User: The target is large ribosomal RNA subunit accumulation protein YceD, from Saccharospirillaceae.

Target sequence: MSNFELPDRVNPYQLADKLTLLEGVISAKRLKRLDETTAGIDESAQVSLRFDRDESGRRLIFGHVTAIVNLQCQRCLQVYGSKLDGDFTLTLVYNDEMAKALPAHLDALLLLPDALLDVADIVEEELLLSLPMHAMHPDSECRIETQFGTDESKGSPEKAPNPFDVLKVLK

Starting minibinder: MEDKFKIFEEFLERFLKRLELLGFYDEEVYSIFLYKLKFVLKALKRGKDPDDIDDLMQELLKEYFREVRRHRNIKRKR

The two are predicted to dock like this:
């Protein structure tokens, strides 16, 4: 548990060589892309970044981030707080040869060894990847779900509330 | 019917906005994404659960962002 504001920029090659763990927060003001695509962010994101090396000598960043973002529920249209929780691993590469050599399941982060990493950028990317595409309350918390949703998908669940009905209309 | 159409439009709009915010701008990778999106839509037409649709689209987004990072690195040498 840490309320340290993480630094804006770091050299991740140096941190990986020192096997560094950074834990702290990224304030909402540093998450502008996330703020733009949500109903807002009231609290700091909680972040853990472990800079490490594997047995092959690759330099890695292991990240864990949690945040509460305000989203508009697509069922009831009320704004609610949604908890995002993401894990990510980035592999530092500084040229095409290294990128080509990575196993397909590893995420590359291109950065020259003397360049600085904007810490909020990689954290915000994971949060953006973790946002639901169709935001909804937990089923039990939604105020109007039972009034309007009782007829859809009943007994005849062919394509009830799904995009395929739209495709039929558009053909 | 119209609710389903609106839900799908909002779903797609959010997906495209997310790609924009992530800085995805590579026509070749975008074409691969659109091609794979057709398979997702085909699965949706077969009656997949809307929650499964959201999960599939989030997985698709993560997969393509990984490919954008790898593909972009290769092209930076030019």
């Amino acid at each position: 548990m840490s309320n340290f504001e993480l630094p804006d920029r770091v050299n991740p090659y140096q941190l990986a060589d020192k096997l560094t763990l950074l834990e702290g927060v990224i304030s909402a003001k540093r998450l502008k892309r996330l703020d733009e695509t949500t109903a807002g962010i009231d609290e700091s994101a909680q972040v853990s970044l472990r800079f490490d090396r594997d047995e092959s000598g690759r330099r890695l960043i292991f990240g864990h981030v949690t945040a509460i973002v305000n989203l508009q529920c697509q069922r009831c249209l009320q704004v609610y707080g949604s908890k995002l929780d993401g894990d990510f691993t980035l592999t530092l590469v500084y040229n095409d040869e290294m990128a080509k050599a990575l196993p397909a399941h590893l995420d590359a982060l291109l950065l020259l060894p003397d360049a600085l990493l904007d810490v909020a950028d990689i954290v915000e990317e994971e949060l953006l990847l973790s946002l639901p595409m169709h935001a909804m309350h937990p089923d039990s918390e939604c105020r109007i779900e039972t009034q309007f949703g009782t007829d859809e998908s009943k007994g005849s669940p062919e394509k009830a509330p799904n995009p395929f009905d739209v495709l039929k209309v558009l053909k | 019917m119209e609710d389903k159409f609106k839900i799908f439009e909002e779903f797609l709009e959010r997906f495209l906005k997310r790609l924009e915010l992530l800085g995805f701008y590579d026509e070749e990778v975008y074409s691969i994404f659109l091609y794979k999106l057709k398979f997702v839509l085909k699965a949706l037409k077969r009656g997949k659960d809307p929650d499964d649709i959201d999960d599939l689209m989030q997985e698709l987004l993560k997969e393509y962002f990984r490919e954008v990072r790898r593909h972009r690195n290769i092209k930076r040498k030019r």

Reply: Every structure and outcome here is computed, and none has been confirmed by experiment.

User: The first step changes the binder with D3E, F5E and R14S. What happens?

Reply: Predicted binding is stronger, and this becomes the incumbent. On helix 1, R14 hydrogen-bonds to the target's Q74 and lies against M133. The smaller S14 gives up Q74 but bonds to the M133 backbone. The pose shifts, and the binder's E10 gains a hydrogen bond to the target's H134. Positions 3 and 5 make no lasting contact, so the serine is the likeliest contributor, though it is not tested alone.

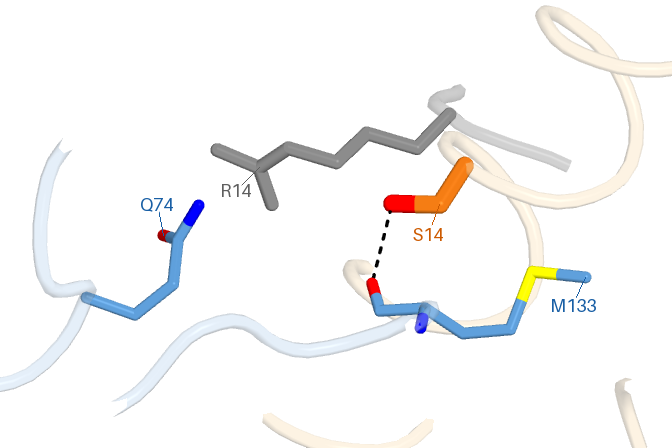
R14S beside the target's Q74 and M133, with the old side chain gray, the new one orange and target residues blue. Dashes in these pictures mark polar contacts in a single prediction; the discussion ignores those that don't recur across predictions.

User: What about K38A and Q58R?

Reply: The pair ranks higher and is kept. On helix 3, Q58 only grazes the target's stretch from L129 to M133, whereas R58 rests against M133, perhaps helped by its longer side chain. Position 38, on helix 2, stays clear of the target, and the pose moves again.

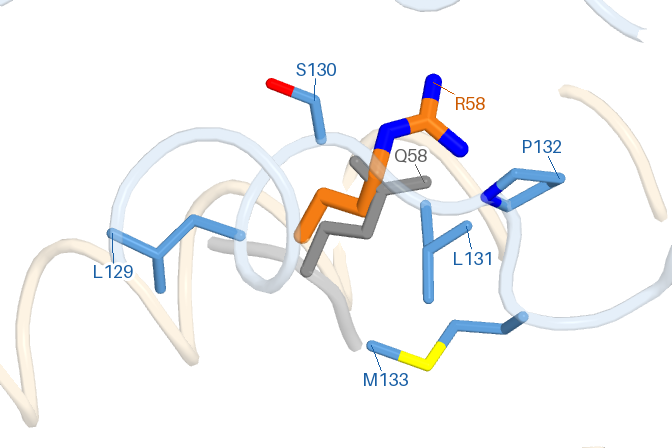
Q58R beside target residues L129 to M133.

User: Next come K62R, R66V and R78Q.

Reply: Computed binding goes up, giving a new incumbent. R62 keeps the lysine's contact with the target's L129 and adds a salt bridge to E126. V66 still touches the target's D107 but cannot pair with its charge. As the pose adjusts, the binder's R69, already paired with D107, settles against it, which may compensate. Q78 merely brushes the target.

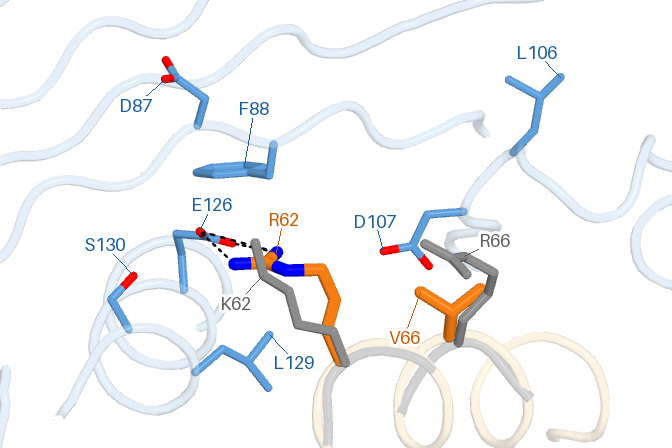
K62R and R66V near the target's D107, E126 and L129.

User: How do S14A, R18W and R58W fare?

Reply: Predicted binding is much weaker, so the incumbent stays. The variant has no reliable placement, leaving only the old contacts to reason from. Alanine lacks the hydroxyl that S14 offers the target's M133, and tryptophan is unlikely to reproduce R18's hydrogen bonds to the backbone of L128, L131 and P132. A second bulky ring at 58 could also crowd M133.

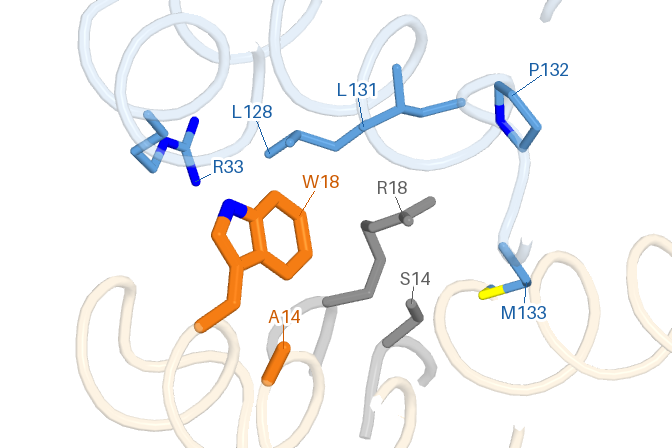
R18W and S14A laid onto the earlier pose, near the target's L128, L131, P132 and M133.

User: And E9K, D54E and L61F?

Reply: They are predicted to impair binding severely and are dropped. No dependable complex emerges. In the incumbent, D54 on helix 3 hydrogen-bonds to the backbone of the target's M133 and H134, and L61 sits against L129 and M133. Both replacements are larger and may fit poorly there, while E9 has no stable contact to lose.

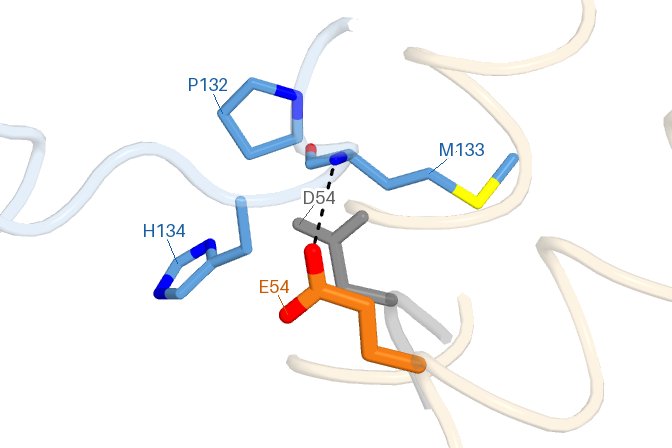
D54E beside the target's P132, M133 and H134.

User: What do S14L, D54V and K75I do?

Reply: This variant ranks far lower and is set aside, its position on the target uncertain. Leucine and valine side chains cannot hydrogen-bond, so the binder plausibly loses its polar hold on the target's M133 backbone from both helix 1 and helix 3. K75 has only a marginal contact with the target's L110.

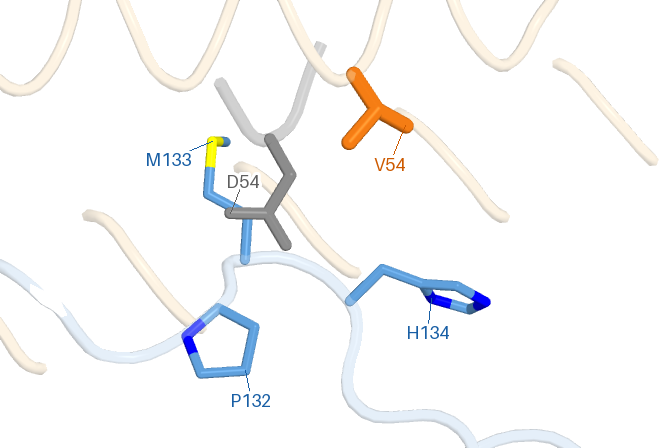
D54V with target residues P132, M133 and H134.

User: Suppose the changes are L41P, D54A and N73Q.

Reply: Computed binding goes down sharply, and the incumbent stands. The variant's docking is unresolved. Alanine removes the D54 carboxylate, but proline at 41 could also disrupt helix 2, so the cause is ambiguous. L41 and N73 themselves hardly reach the target.

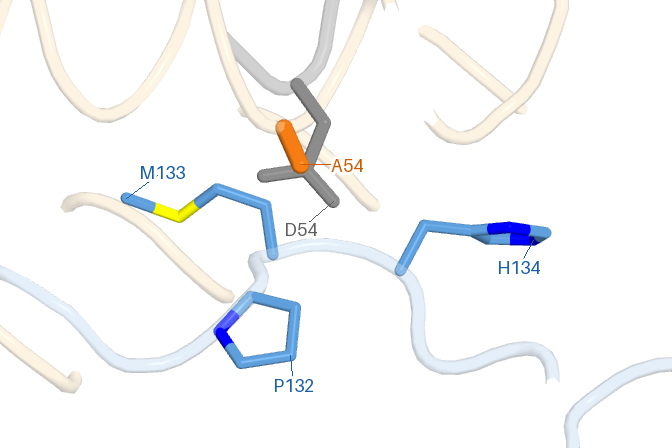
D54A laid onto the earlier pose, beside the target's P132, M133 and H134.

User: How about I7N, D54W and R70M?

Reply: The set is predicted to be very damaging and is discarded. With no trustworthy geometry, the explanation is inferred. Besides replacing D54 with a large ring, it removes the I7 side chain that lies against the target's H134. Methionine also cannot supply R70's hydrogen bonds to the backbone of the target's A99, L102, P103 and L106.

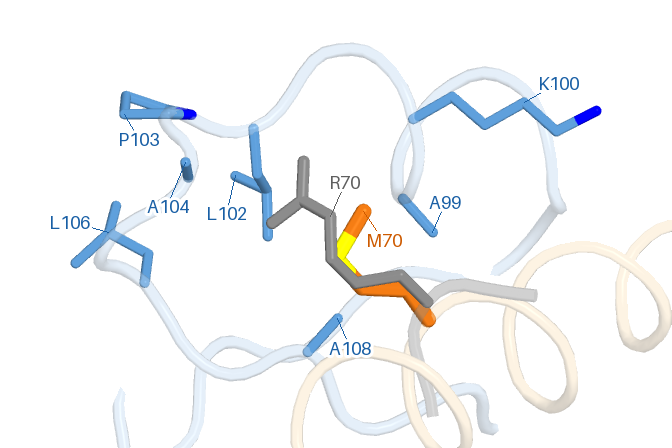
R70M laid onto the earlier pose, near the target's A99, L102, P103 and L106.

User: What follows from F11L, K45F and M57E?

Reply: Much weaker predicted binding, with no convincing pose, so none is kept. F11 covers the target's M133 and H134, and leucine may reach them less well. M57E puts a charge near the nonpolar M133 side chain, which could be costly. K45 only skims the target's K171.

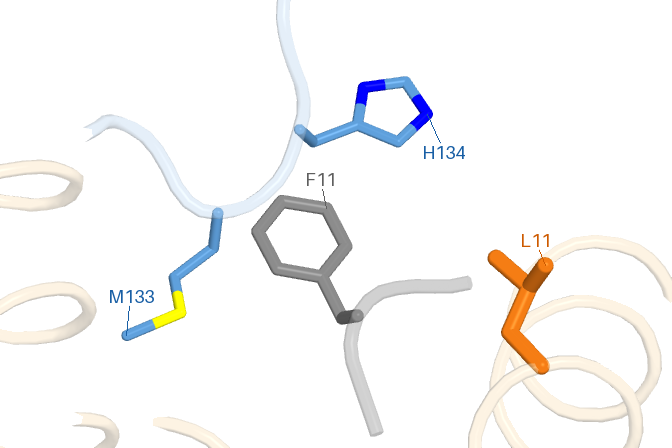
F11L laid onto the earlier pose, beside the target's M133 and H134.

User: The next step is R72M, N73A and I74E.

Reply: These are predicted to improve binding, and all carry forward. Near the end of helix 3, I74 just brushes the target's D96, while E74 lies against A99 and K100. An acid may suit the neighborhood of that lysine, although no salt bridge appears. A73 makes only glancing contacts, and M72 makes no steady ones.

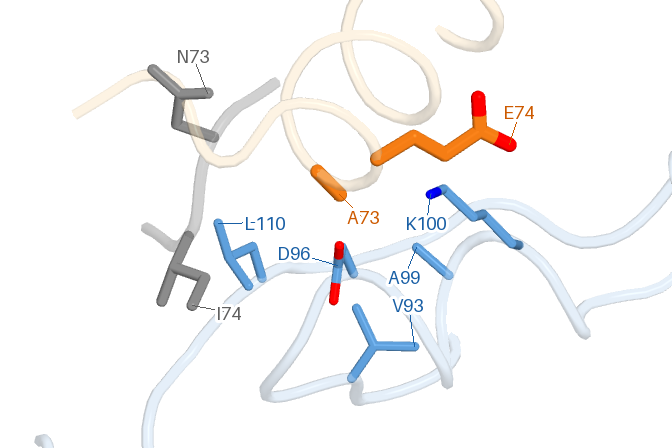
N73A and I74E near the target's D96, A99, K100 and L110, with the old binder laid onto the new pose.

User: What about F11M and F15M?

Reply: The pair is predicted to be advantageous and becomes the incumbent. M11 retains contact with the target's M133 and H134, while M15 keeps M133 and also reaches L167. More of helix 1 now engages the target's C-terminal region: L12 meets L170, E13 forms a salt bridge with K171, and E20 hydrogen-bonds to N162. The binder's L61 loses M133. Flexible methionines may accommodate the target better than rigid rings.

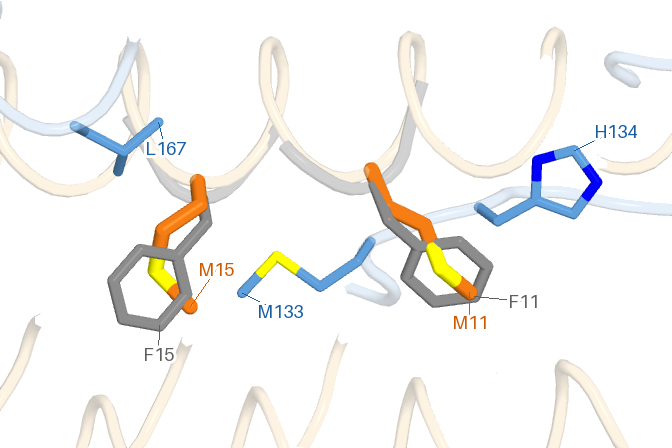
F11M and F15M near the target's M133, H134 and L167, with the old binder laid onto the new pose.

User: And L34E with L41F?

Reply: Computed binding goes down, so both leucines stay. On helix 2, L34 contacts the target's V166 and L167, and L41 contacts L170. E34 instead meets F164 and L167, placing a charge among hydrophobic side chains, while F41 touches P163. The binder's F8 and L12 both lose L170, suggesting a disturbed fit around the target's last helix.

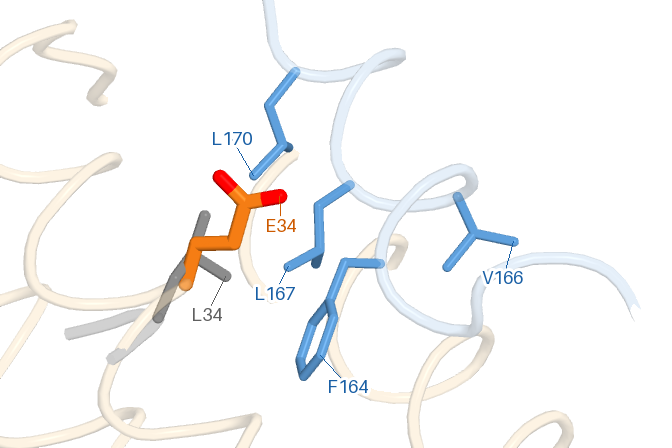
L34E near the target's F164, V166, L167 and L170.

User: How do E9A and Y30L compare?

Reply: They rank lower and are not adopted. Y30, on helix 2, lies against the target's F164 and hydrogen-bonds to its backbone. Leucine, shorter and lacking a hydroxyl, does neither. The binder's L12 and E13 also lose K171. Position 9 stays off the interface, making the tyrosine the likelier explanation.

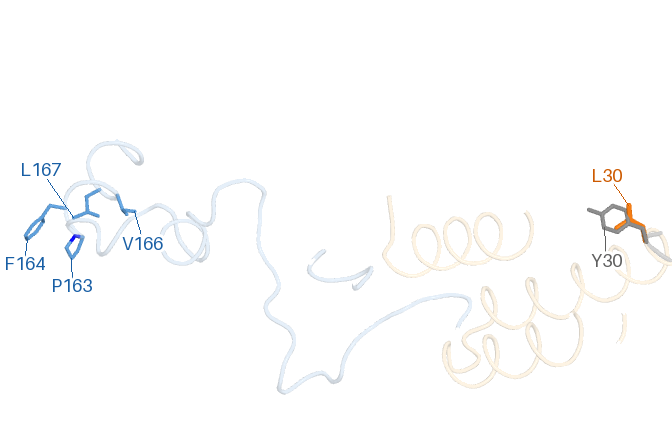
Y30L near the target's P163, F164, V166 and L167.

User: What if E9A comes with L12V?

Reply: That is predicted to be tolerated, ranking about level, and the incumbent remains. L12 touches the target's L167, L170 and K171, whereas the shorter valine only grazes L167. Salt bridges from the binder's E13 to K171 and E20 to K159 disappear, as does a like-charge approach between its K17 and the target's K159. The contacts do not clearly explain why so little changes.

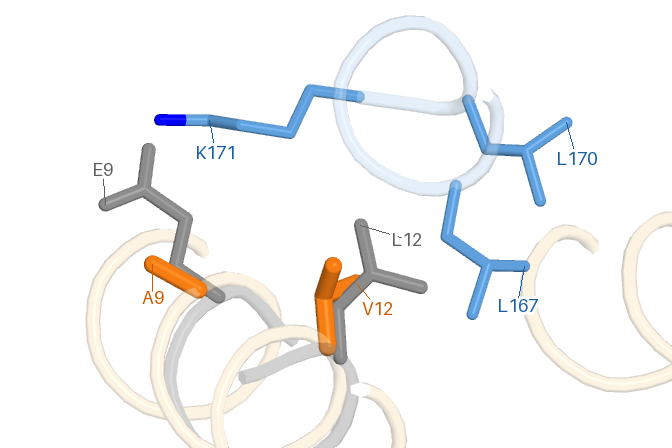
L12V and E9A near the target's L167, L170 and K171.

User: What happens with L12K, R18E and E74D?

Reply: Predicted binding is far weaker, and the variant, which has no credible placement, is dropped. R18E is the main suspect, since glutamate cannot donate hydrogen bonds to backbone carbonyls of the target's L128, L131 and P132. However, K12 also brings a charge toward L167 and L170, and D74 shortens the side chain that reaches A99 and K100.

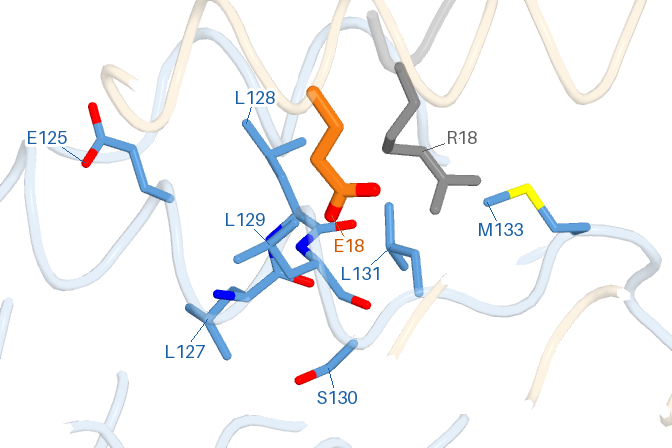
R18E laid onto the earlier pose, near the target's L128, L131 and M133.

User: How about D54E with M72L?

Reply: The pair ranks lower, so the incumbent holds. E54 preserves the hydrogen bonds to the target's M133 and H134 but loses P132, and L72 gives up a faint contact with L110. The binder's F8 and L12 also lose L170. Glutamate can thus make the bonds in this model, though aspartate's length may fit better. The much larger drop with D54E earlier may owe something to its companion changes.

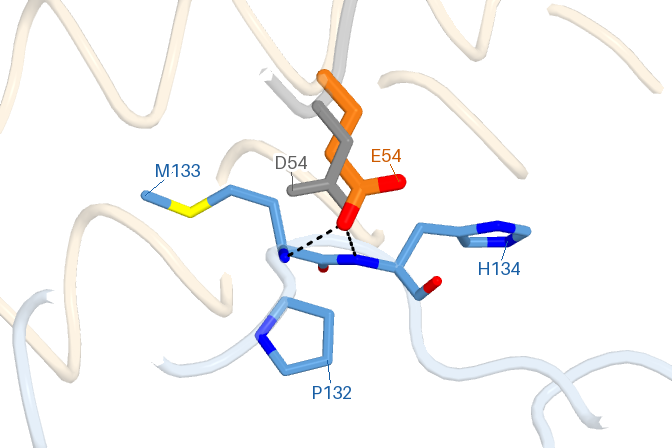
D54E next to the target's P132, M133 and H134.

User: And L12V, R18K and L41F?

Reply: Together they are predicted to impair binding and are not kept. K18 still bonds to the backbone of the target's L128 and L131 but misses P132, which arginine's broader head reaches. V12 and F41 make no lasting target contact. Since L12V is tolerated in an earlier step, R18K and L41F are the likelier causes, though they cannot be separated.

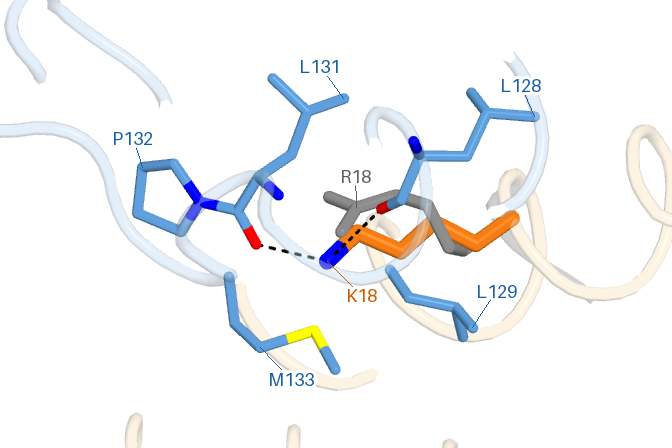
R18K near the target's L128, L131, P132 and M133.

User: Which design is best overall, and what does this target want?

Reply: The incumbent established by F11M and F15M ranks far above the start, with a confidently predicted interface. It also carries D3E, F5E, R14S, K38A, Q58R, K62R, R66V, R72M, N73A, I74E and R78Q.

Final sequence: MEEKEKIFEEMLESMLKRLELLGFYDEEVYSIFLYKLAFVLKALKRGKDPDDIDDLMRELLREYFVEVRRHMAEKRKQ

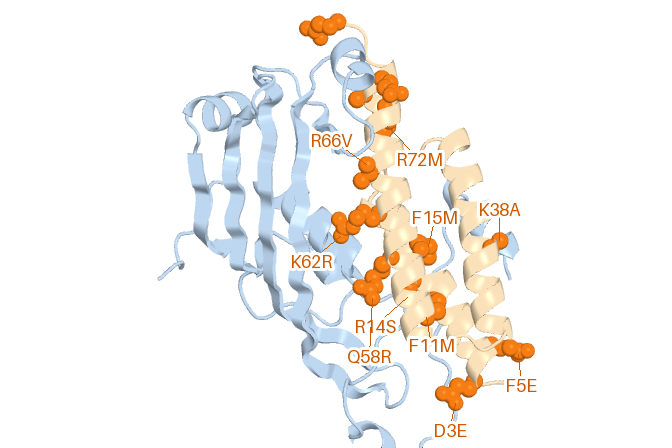
The final complex, with the target pale blue, the binder pale orange and side chains that differ from the start as orange spheres.

The predictions favor a binder that grips the target's backbone from L128 to H134, using arginine at 18, a small hydroxyl at 14 and a short acid at 54. Around the target's M133 they favor methionines at binder positions 11, 15 and 57, alongside R58.

The target's F164, V166, L167 and L170 call for hydrophobic partners, supplied by the binder's L34 and L41 and by Y30, which adds a hydrogen bond. Along helix 3, the favored design pairs R62 with the target's E126 and R69 with D107 and E125, while R70 bonds to the backbone around L102 and E74 sits beside K100.

Because changes come in groups, individual preferences remain inferences. The predictions argue against replacing R18, D54 or Y30, adding bulk at 41, or putting charge at 34 or 57. Position 9 and a smaller hydrophobic residue at 12 appear to offer more freedom.